Nanobody design against an ANTAR domain-containing protein

The target is an ANTAR domain-containing protein from Mycobacterium avium complex.

Target sequence: MEAANSPLLDHGELVGVVHCVKEVSESSQLLAEVAREVERGDSWDPAELLHTLEAVSAVEASLYAQRQESLALENKQLMRAIETRDVIGQAKGVLMERFNIDAGGAFGLLTRLSQQTNTRVEQIARTLVETKRPPRSA

Starting nanobody, numbered sequentially along its chain: EVKLVESGGGLVQPGGSLRLSCAASGSISILILMGWYRQTPGKQRDLVADIIITSRLKYGDSVKGRFTISRDNTKNTVYLQMNSLKPEDTAVYYCYGDDLSLDEYWGQGTQVTVSS

Co-folded model of the target and the binder:
Amino acid sequence: MEAANSPLLDHGELVGVVHCVKEVSESSQLLAEVAREVERGDSWDPAELLHTLEAVSAVEASLYAQRQESLALENKQLMRAIETRDVIGQAKGVLMERFNIDAGGAFGLLTRLSQQTNTRVEQIARTLVETKRPPRSA
Amino acid sequence: EVKLVESGGGLVQPGGSLRLSCAASGSISILILMGWYRQTPGKQRDLVADIIITSRLKYGDSVKGRFTISRDNTKNTVYLQMNSLKPEDTAVYYCYGDDLSLDEYWGQGTQVTVSS
Repeated sequence: MEAANSPLLDHGELVGVVHCVKEVSESSQLLAEVAREVERGDSWDPAELLHTLEAVSAVEASLYAQRQESLALENKQLMRAIETRDVIGQAKGVLMERFNIDAGGAFGLLTRLSQQTNTRVEQIARTLVETKRPPRSA
Repeated sequence: EVKLVESGGGLVQPGGSLRLSCAASGSISILILMGWYRQTPGKQRDLVADIIITSRLKYGDSVKGRFTISRDNTKNTVYLQMNSLKPEDTAVYYCYGDDLSLDEYWGQGTQVTVSS
């Protein structure tokens, strides 16, 4: 979630920012209070309104920055998981071809080797994929 | 480095039996596959049998039903029980194996002679 910008003062942006913080308990209460004061037409200092809007903007900037960091971390974790799955799939192919076994047998072999070497399956798989040995002819 | 040492070869009459053994030793001895090839003079090495660490077996056509391969993973040792031996089984029998990097290792060979 991202709200870190001064454009809160753009005429369309104020409304958008209010909708974005709607589910944040304390920020929603602050925004609802501002809306009620504007609706009542109370005499209030424009500087105090600007200060309140700046406080909301700071909260939204913090929430957006935190969400962006969380999404970046999640994306990094997902990309690593995809890469790990890919290298395991390639290693299964190497074993299937080298030893003339099916995919289930190849995965069973990987897990057996992982257990015997006390090494993660993905590291076993990387070693096999990095090997440039030609297929056995007979 | 892995070293493969064969034993159990010799002279036997037709119809007889022999048991070959091959022990792997060295600083790294995890072998995915262990097995036996044989070679007669002037010919290429032929697969006799192999076995992977998960117990999948493979035999050459000419030895099916007569030979049995087995493996002791705790001792890194492969065995070949050869029954109903025929003169055409006469050859040098080589132990071989693949390690985790798929590098091949070969023993020095043991002579098996089947003769009346």

All structures and binding outcomes here are computed predictions, plausible but unmeasured.

1. Claim: the T54I+R56Y+D98I+S101T variant and the starting design bind the target about equally. True or false? Prediction: true, about equally. Binder Ile98 gives up salt bridges to target Arg98 and Arg136 but stays against Phe99. Hydrogen bonds from binder positions 56 and 101 also disappear, while Ile54 keeps the old contacts and Ile52 reaches target Leu109. Nonpolar contact may offset the polar losses. The starting design remains the current lead.

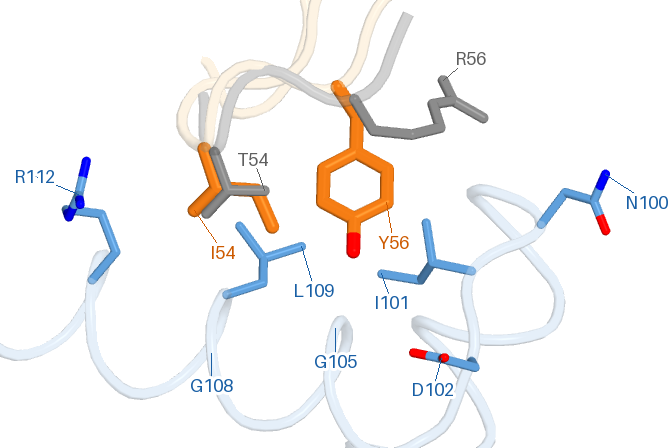
T54I and R56Y near target Ile101, Leu109 and Arg112, with old side chains gray, new ones orange and target residues blue. Here and below, any dashes link polar atoms that lie close in one sampled model; the text counts only contacts that most of the models share.

2. Is I52T+R56K+L100F+S101L an improvement on the current lead? Prediction: no, a large step backward. In the lead, binder Ile52 and Arg56 engage target Phe99, Leu100 meets target Leu113, and Ser101 hydrogen-bonds through its backbone to target Thr131. The variant cannot be placed reliably, so contacts do not reveal which replacement hurts.

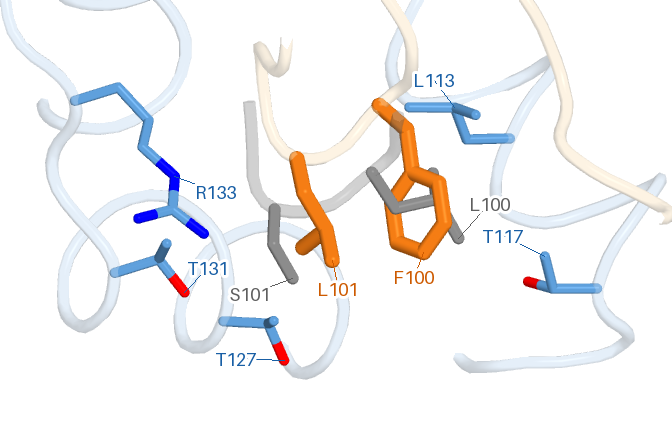
L100F and S101L near target Leu113, Thr127 and Thr131.

3. Is R56Y+L100E an upgrade? Prediction: no, a severe downgrade. No dependable binding arrangement emerges. Binder Leu100 rests against target Leu113 in the lead, and burying a charged glutamate there could be costly. R56Y removes the arginine that bonds to the target's Phe99 backbone, though step 1 tolerates this in different company.

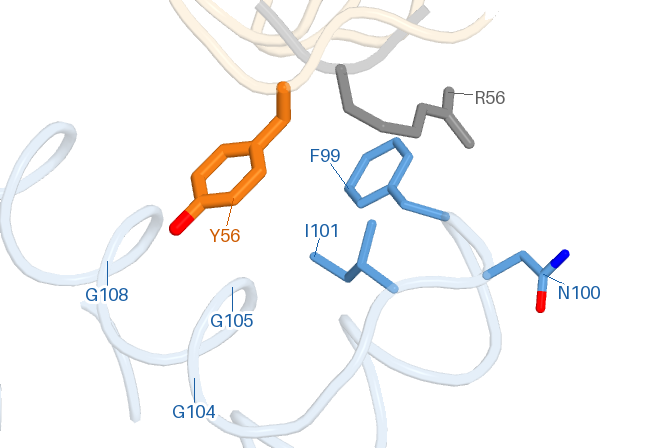
R56Y near target Phe99, Asn100 and Ile101.

4. Does I52L+L100Y+D103L+E104D make the nanobody a weaker binder? Prediction: not weaker; much stronger, in fact. Binder Tyr100 extends beyond target Leu113 to Ile124 and Leu128, while Leu52 touches target Ile101 as well as Phe99. Binder Leu103 lies against target Arg133 in place of a salt bridge, and position 104 trades its bridge to target Arg98 for hydrogen bonding with Ser137. Fuller coverage of hydrophobic surface may outweigh the lost charge pairs, though no replacement is tested alone. All four carry forward into the new lead.

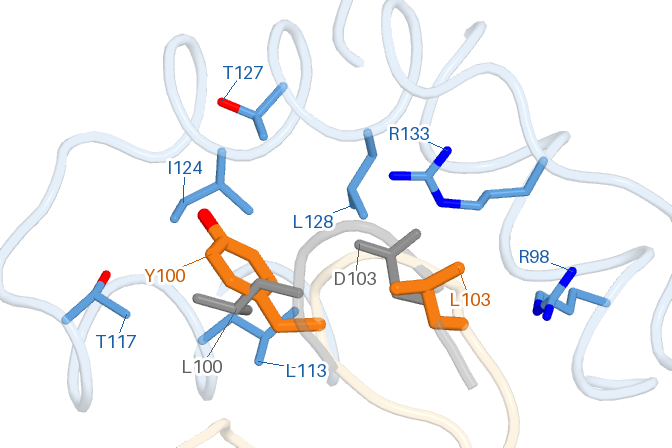
L100Y and D103L near target Leu113, Ile124, Leu128 and Arg133.

5. How does S101T+L103D fare against the target compared with the current lead? Prediction: it fares much worse. Binder position 101 stays marginal, while Asp103 loses leucine's contact with target Arg133 without recovering the original salt bridge. Binder Tyr96 also loses its hydrogen bond to target Arg136 and its contact with Ala138, suggesting a poorer hold on the target's tail.

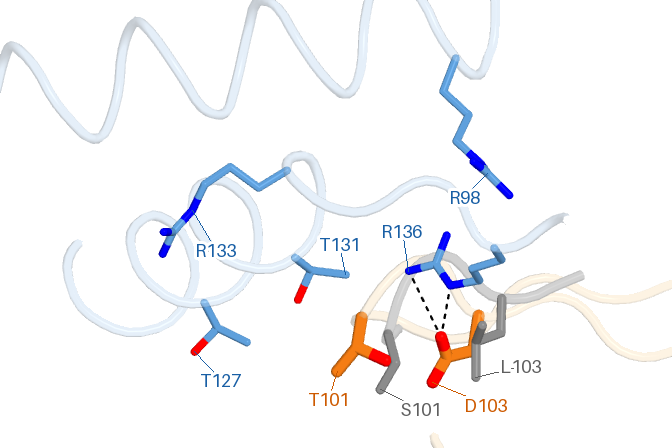
S101T and L103D near target Thr131, Arg133 and Arg136.

6. In the computational model, does I30S+I53Y+R56M+L102R tighten or loosen the complex? Prediction: it loosens the complex greatly. The variant has no trustworthy placement. In the lead, binder Leu102 nestles among target Arg98, Phe99, Leu128 and Arg133, so an arginine there could meet repulsion. Disturbing the hydrogen bonds from binder positions 53 and 56 may also contribute.

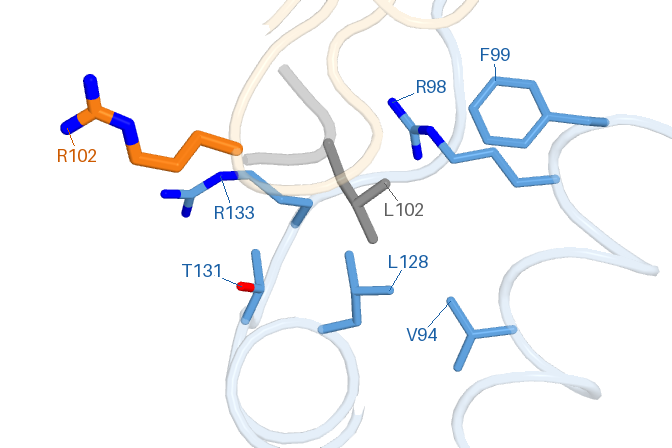
L102R laid onto the lead's pose, near target Arg98, Phe99, Leu128 and Arg133.

7. Claim: L52N+R56Y+D98T+S101T and the current lead bind about equally. True or false? Prediction: false; the variant binds far worse. Polar asparagine replaces the binder leucine covering target Phe99 and Ile101, and threonine cannot reproduce binder Asp98's salt bridges. Either could matter, but the modelled complex is too uncertain to say.

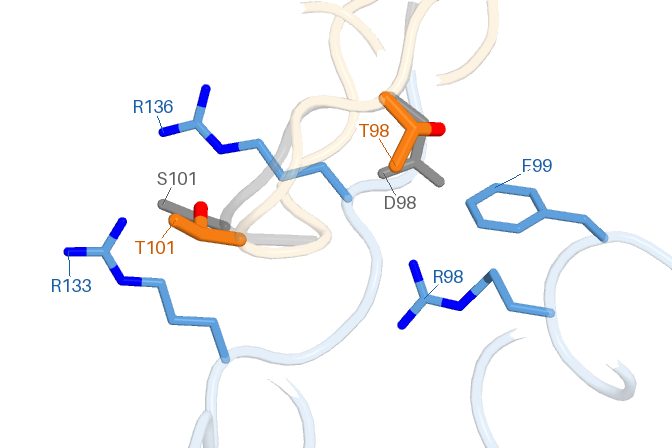
D98T and S101T near target Arg98, Phe99 and Arg136.

8. Would D98E+Y100L improve on the current lead? Prediction: no, a step backward. Binder Glu98 preserves the salt bridges to target Arg98 and Arg136 but no longer fits against Phe99. Binder Leu100 retains target Leu113 and falls short of Ile124 and Leu128. Keeping the charge pairs apparently cannot make up for reduced nonpolar contact.

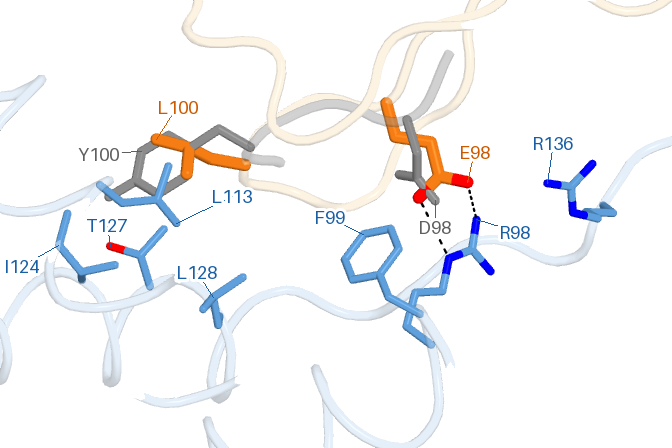
Y100L and D98E near target Arg98, Phe99, Leu113 and Ile124.

9. Is I53N+T54I+K58Y+Y96E an upgrade? Prediction: no, a major downgrade. In the lead, binder Ile53 and Thr54 lean on target Arg112, Lys58 grazes target Asn100, and Tyr96 holds target Arg136 and Ala138. Losing the bulk of Ile53 or the ring of Tyr96 might be costly, but without a credible pose the cause stays open.

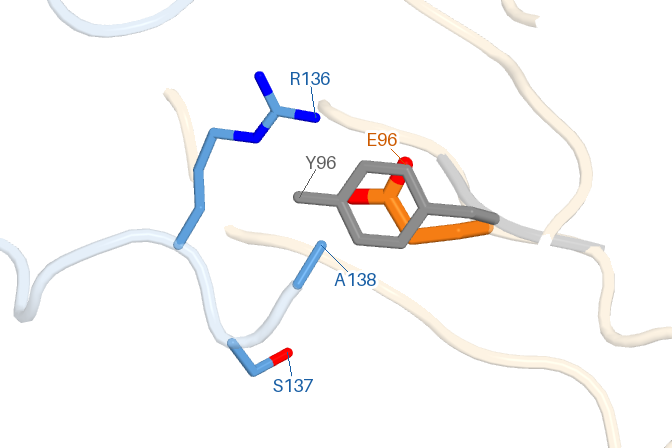
Y96E laid onto the lead's pose, near target Arg136, Ser137 and Ala138.

10. Does L33W+Y96T+D98Y+L103Q weaken binding? Prediction: yes, a much weaker binder. The model cannot settle on a complex. Binder Leu33 and Asp98 both adjoin target Phe99 in the lead, so large rings at both could crowd it. The other replacements remove side chains that meet target Arg133, Arg136 and Ala138.

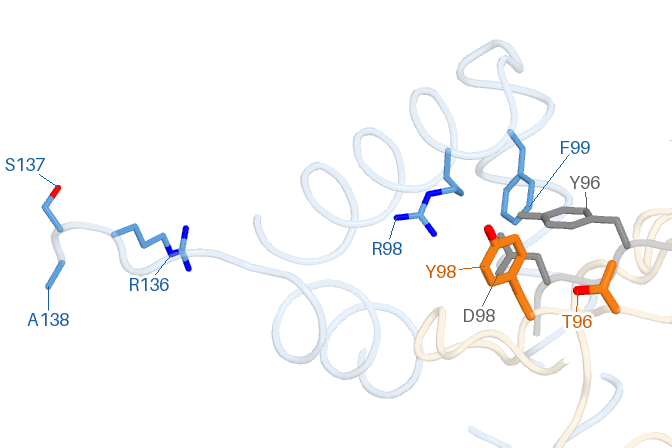
D98Y and Y96T near target Arg98, Phe99 and Arg136.

11. How does I30V+L33N+D98I+S101P compare with the current lead? Prediction: it fares about equally. Binder Ile98 forfeits the salt bridges yet stays against target Arg98 and Phe99, and binder Asn33 still touches that phenylalanine. Binder Val30 settles against target Leu113 and Gln116, and Pro101 against target Thr127 and Thr131. These gains may balance the losses, which include binder Tyr96's hold on the tail. The lead is unchanged.

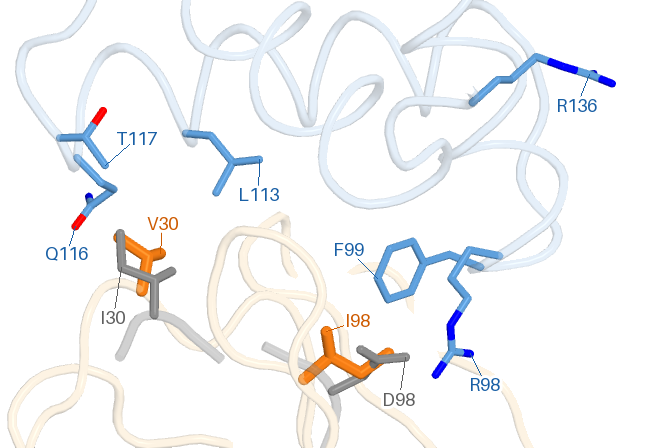
D98I and I30V near target Arg98, Phe99, Leu113 and Gln116.

12. Does I53S+L103D tighten or loosen the modelled complex? Prediction: it loosens the complex sharply. In the lead, binder Ile53 and Leu103 lie along target Arg112 and Arg133, respectively. Arginine has a hydrocarbon stem, which small polar residues may cover poorly. This echoes step 5, although here the variant's position is too doubtful to confirm it.

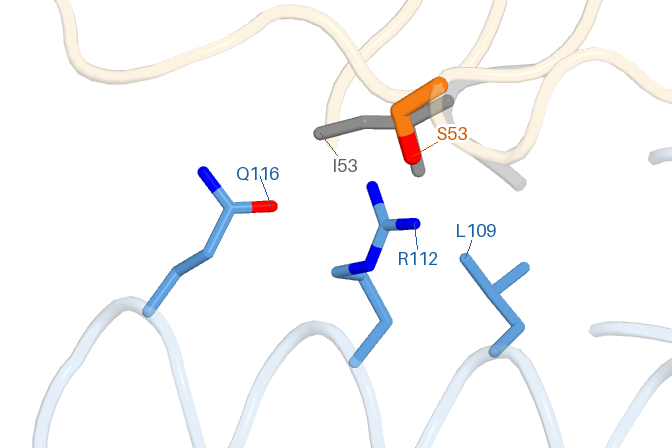
I53S laid onto the lead's pose, near target Leu109, Arg112 and Gln116.

13. Claim: R56Y+L102W and the current lead bind about equally. True or false? Prediction: false; the variant binds better. Binder Trp102 keeps leucine's neighbors, adds target Val94, Leu95 and Thr131, and hydrogen-bonds to the Leu128 backbone, while the bond to target Arg98 is lost. Binder Tyr56 exchanges a hydrogen bond to target Phe99 for contact with Ile101. The broad indole plausibly fills its pocket better, though its effect is not isolated. Both replacements enter the new lead.

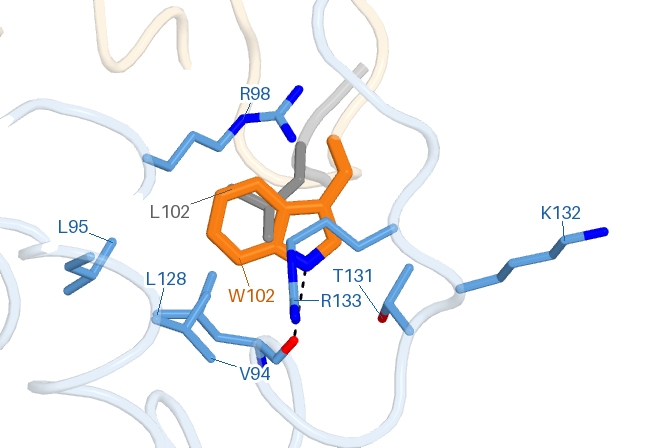
L102W near target Val94, Leu95, Leu128 and Thr131.

14. Is Y56M+Y100F an improvement on the current lead? Prediction: no, roughly equal. Binder Met56 still meets target Ile101, and Phe100 keeps tyrosine's contacts with target Leu113, Ile124, Thr127 and Leu128. This suggests that nonpolar surface matters more than the hydroxyl at either position. Neither replacement is kept.

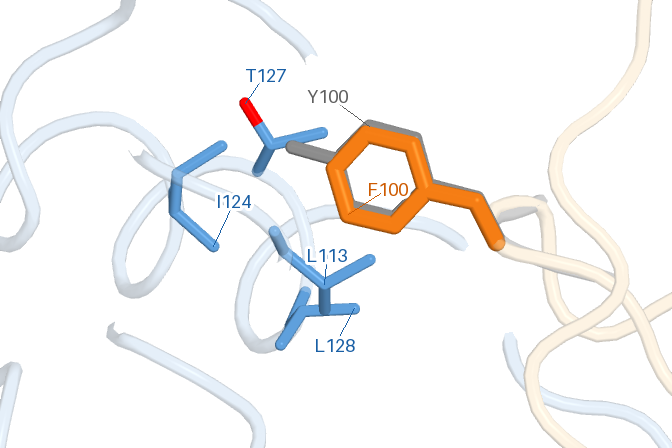
Y100F near target Leu113, Ile124, Thr127 and Leu128.

15. Is I32P+L52M+Y56G+D98S an upgrade? Prediction: no, a steep downgrade. Together, the replaced binder residues cover target Phe99, Ile101, Leu109 and Leu113. Proline may distort its loop, glycine removes a side chain, and serine cannot form salt bridges. With no reliable structure for the variant, these remain possibilities.

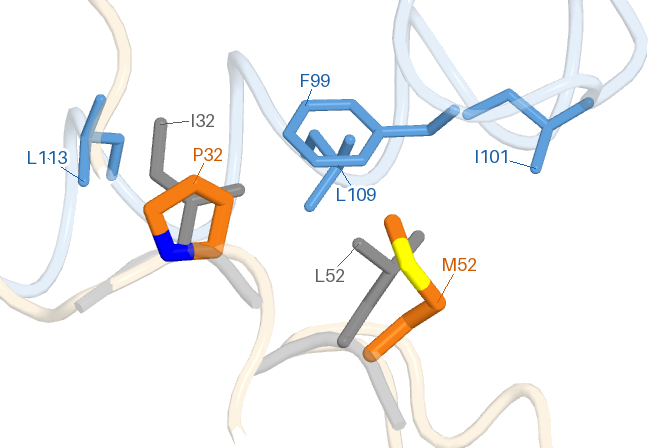
I32P and L52M near target Phe99, Ile101, Leu109 and Leu113.

16. Does T54I+D98T make this a weaker binder? Prediction: yes, a weaker binder. Binder Ile54 adds target Gly105 to its neighbors, but Thr98 loses the salt bridges and the contact with target Phe99, merely brushing Arg98. The hold on the target's tail also thins. Since isoleucine at binder position 98 is tolerated in steps 1 and 11, losing the phenylalanine contact may matter more than losing charge.

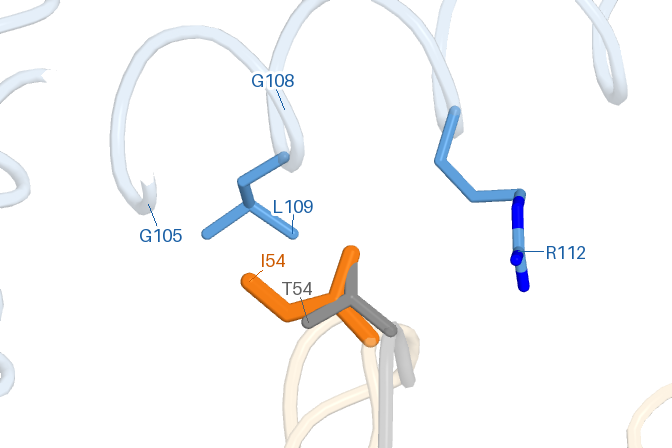
T54I near target Gly105, Leu109 and Arg112.

17. How does Y56H+Y96R fare compared with the current lead? Prediction: it fares worse. Binder His56 still touches target Ile101. Binder Arg96, however, abandons tyrosine's contacts with target Arg136 and Ala138 and sits near the like-charged Arg98. Repulsion may explain why binder Asp98 also loses its bridge to that arginine and its contact with target Phe99.

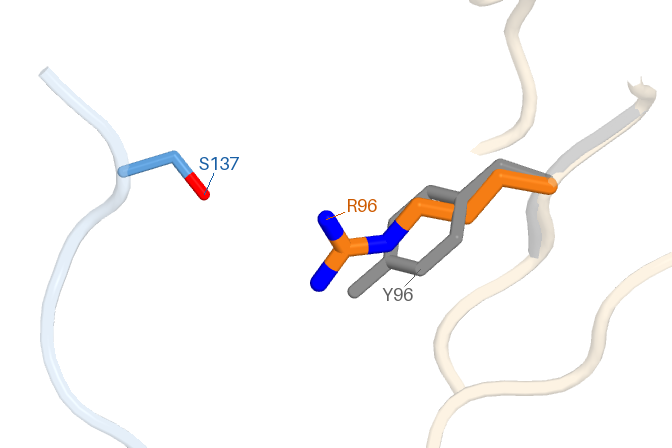
Y96R near target Ser137, with the old binder laid onto the new pose.

The best design overall comes from step 13 and carries I52L+R56Y+L100Y+L102W+D103L+E104D. It is predicted to bind far better than the start, with moderate confidence in the modelled interface.

Final sequence: EVKLVESGGGLVQPGGSLRLSCAASGSISILILMGWYRQTPGKQRDLVADILITSYLKYGDSVKGRFTISRDNTKNTVYLQMNSLKPEDTAVYYCYGDDYSWLDYWGQGTQVTVSS

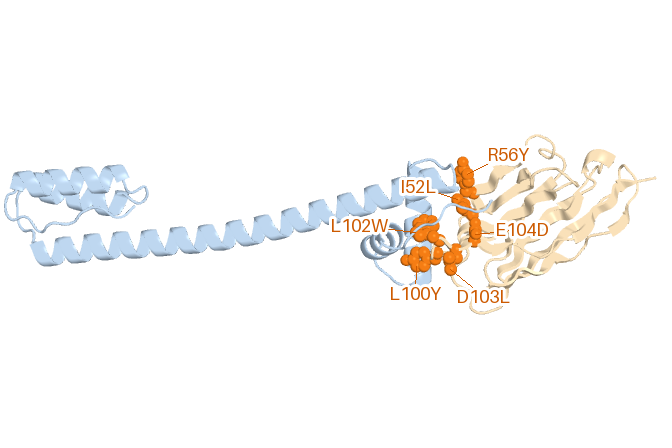
The whole final complex, with the target pale blue, the binder pale orange and side chains that differ from the start as orange spheres.

Against this target, the predictions favor broad hydrophobic coverage, led by the binder's CDR3 loop. Position 100 suits an aromatic ring, tyrosine or phenylalanine, spanning target Leu113, Ile124 and Leu128. Position 102 suits tryptophan, reaching target Val94 and Leu95. Binder Ile32, Leu52 and a tyrosine or methionine at 56 cover the patch around target Phe99 and Ile101. Binder position 98 appears to need contact with target Phe99, which aspartate and isoleucine both supply.

At the edges, the predictions favor nonpolar binder side chains at 53 and 103 against target arginines, with binder Tyr96 and Asp104 hydrogen-bonding to the target's tail. They disfavor variants with charge at binder positions 96, 100 or 102, small polar residues at 52 or 53, threonine at 98, or a return to aspartate at 103. Every step combines replacements, so each of these preferences is an inference.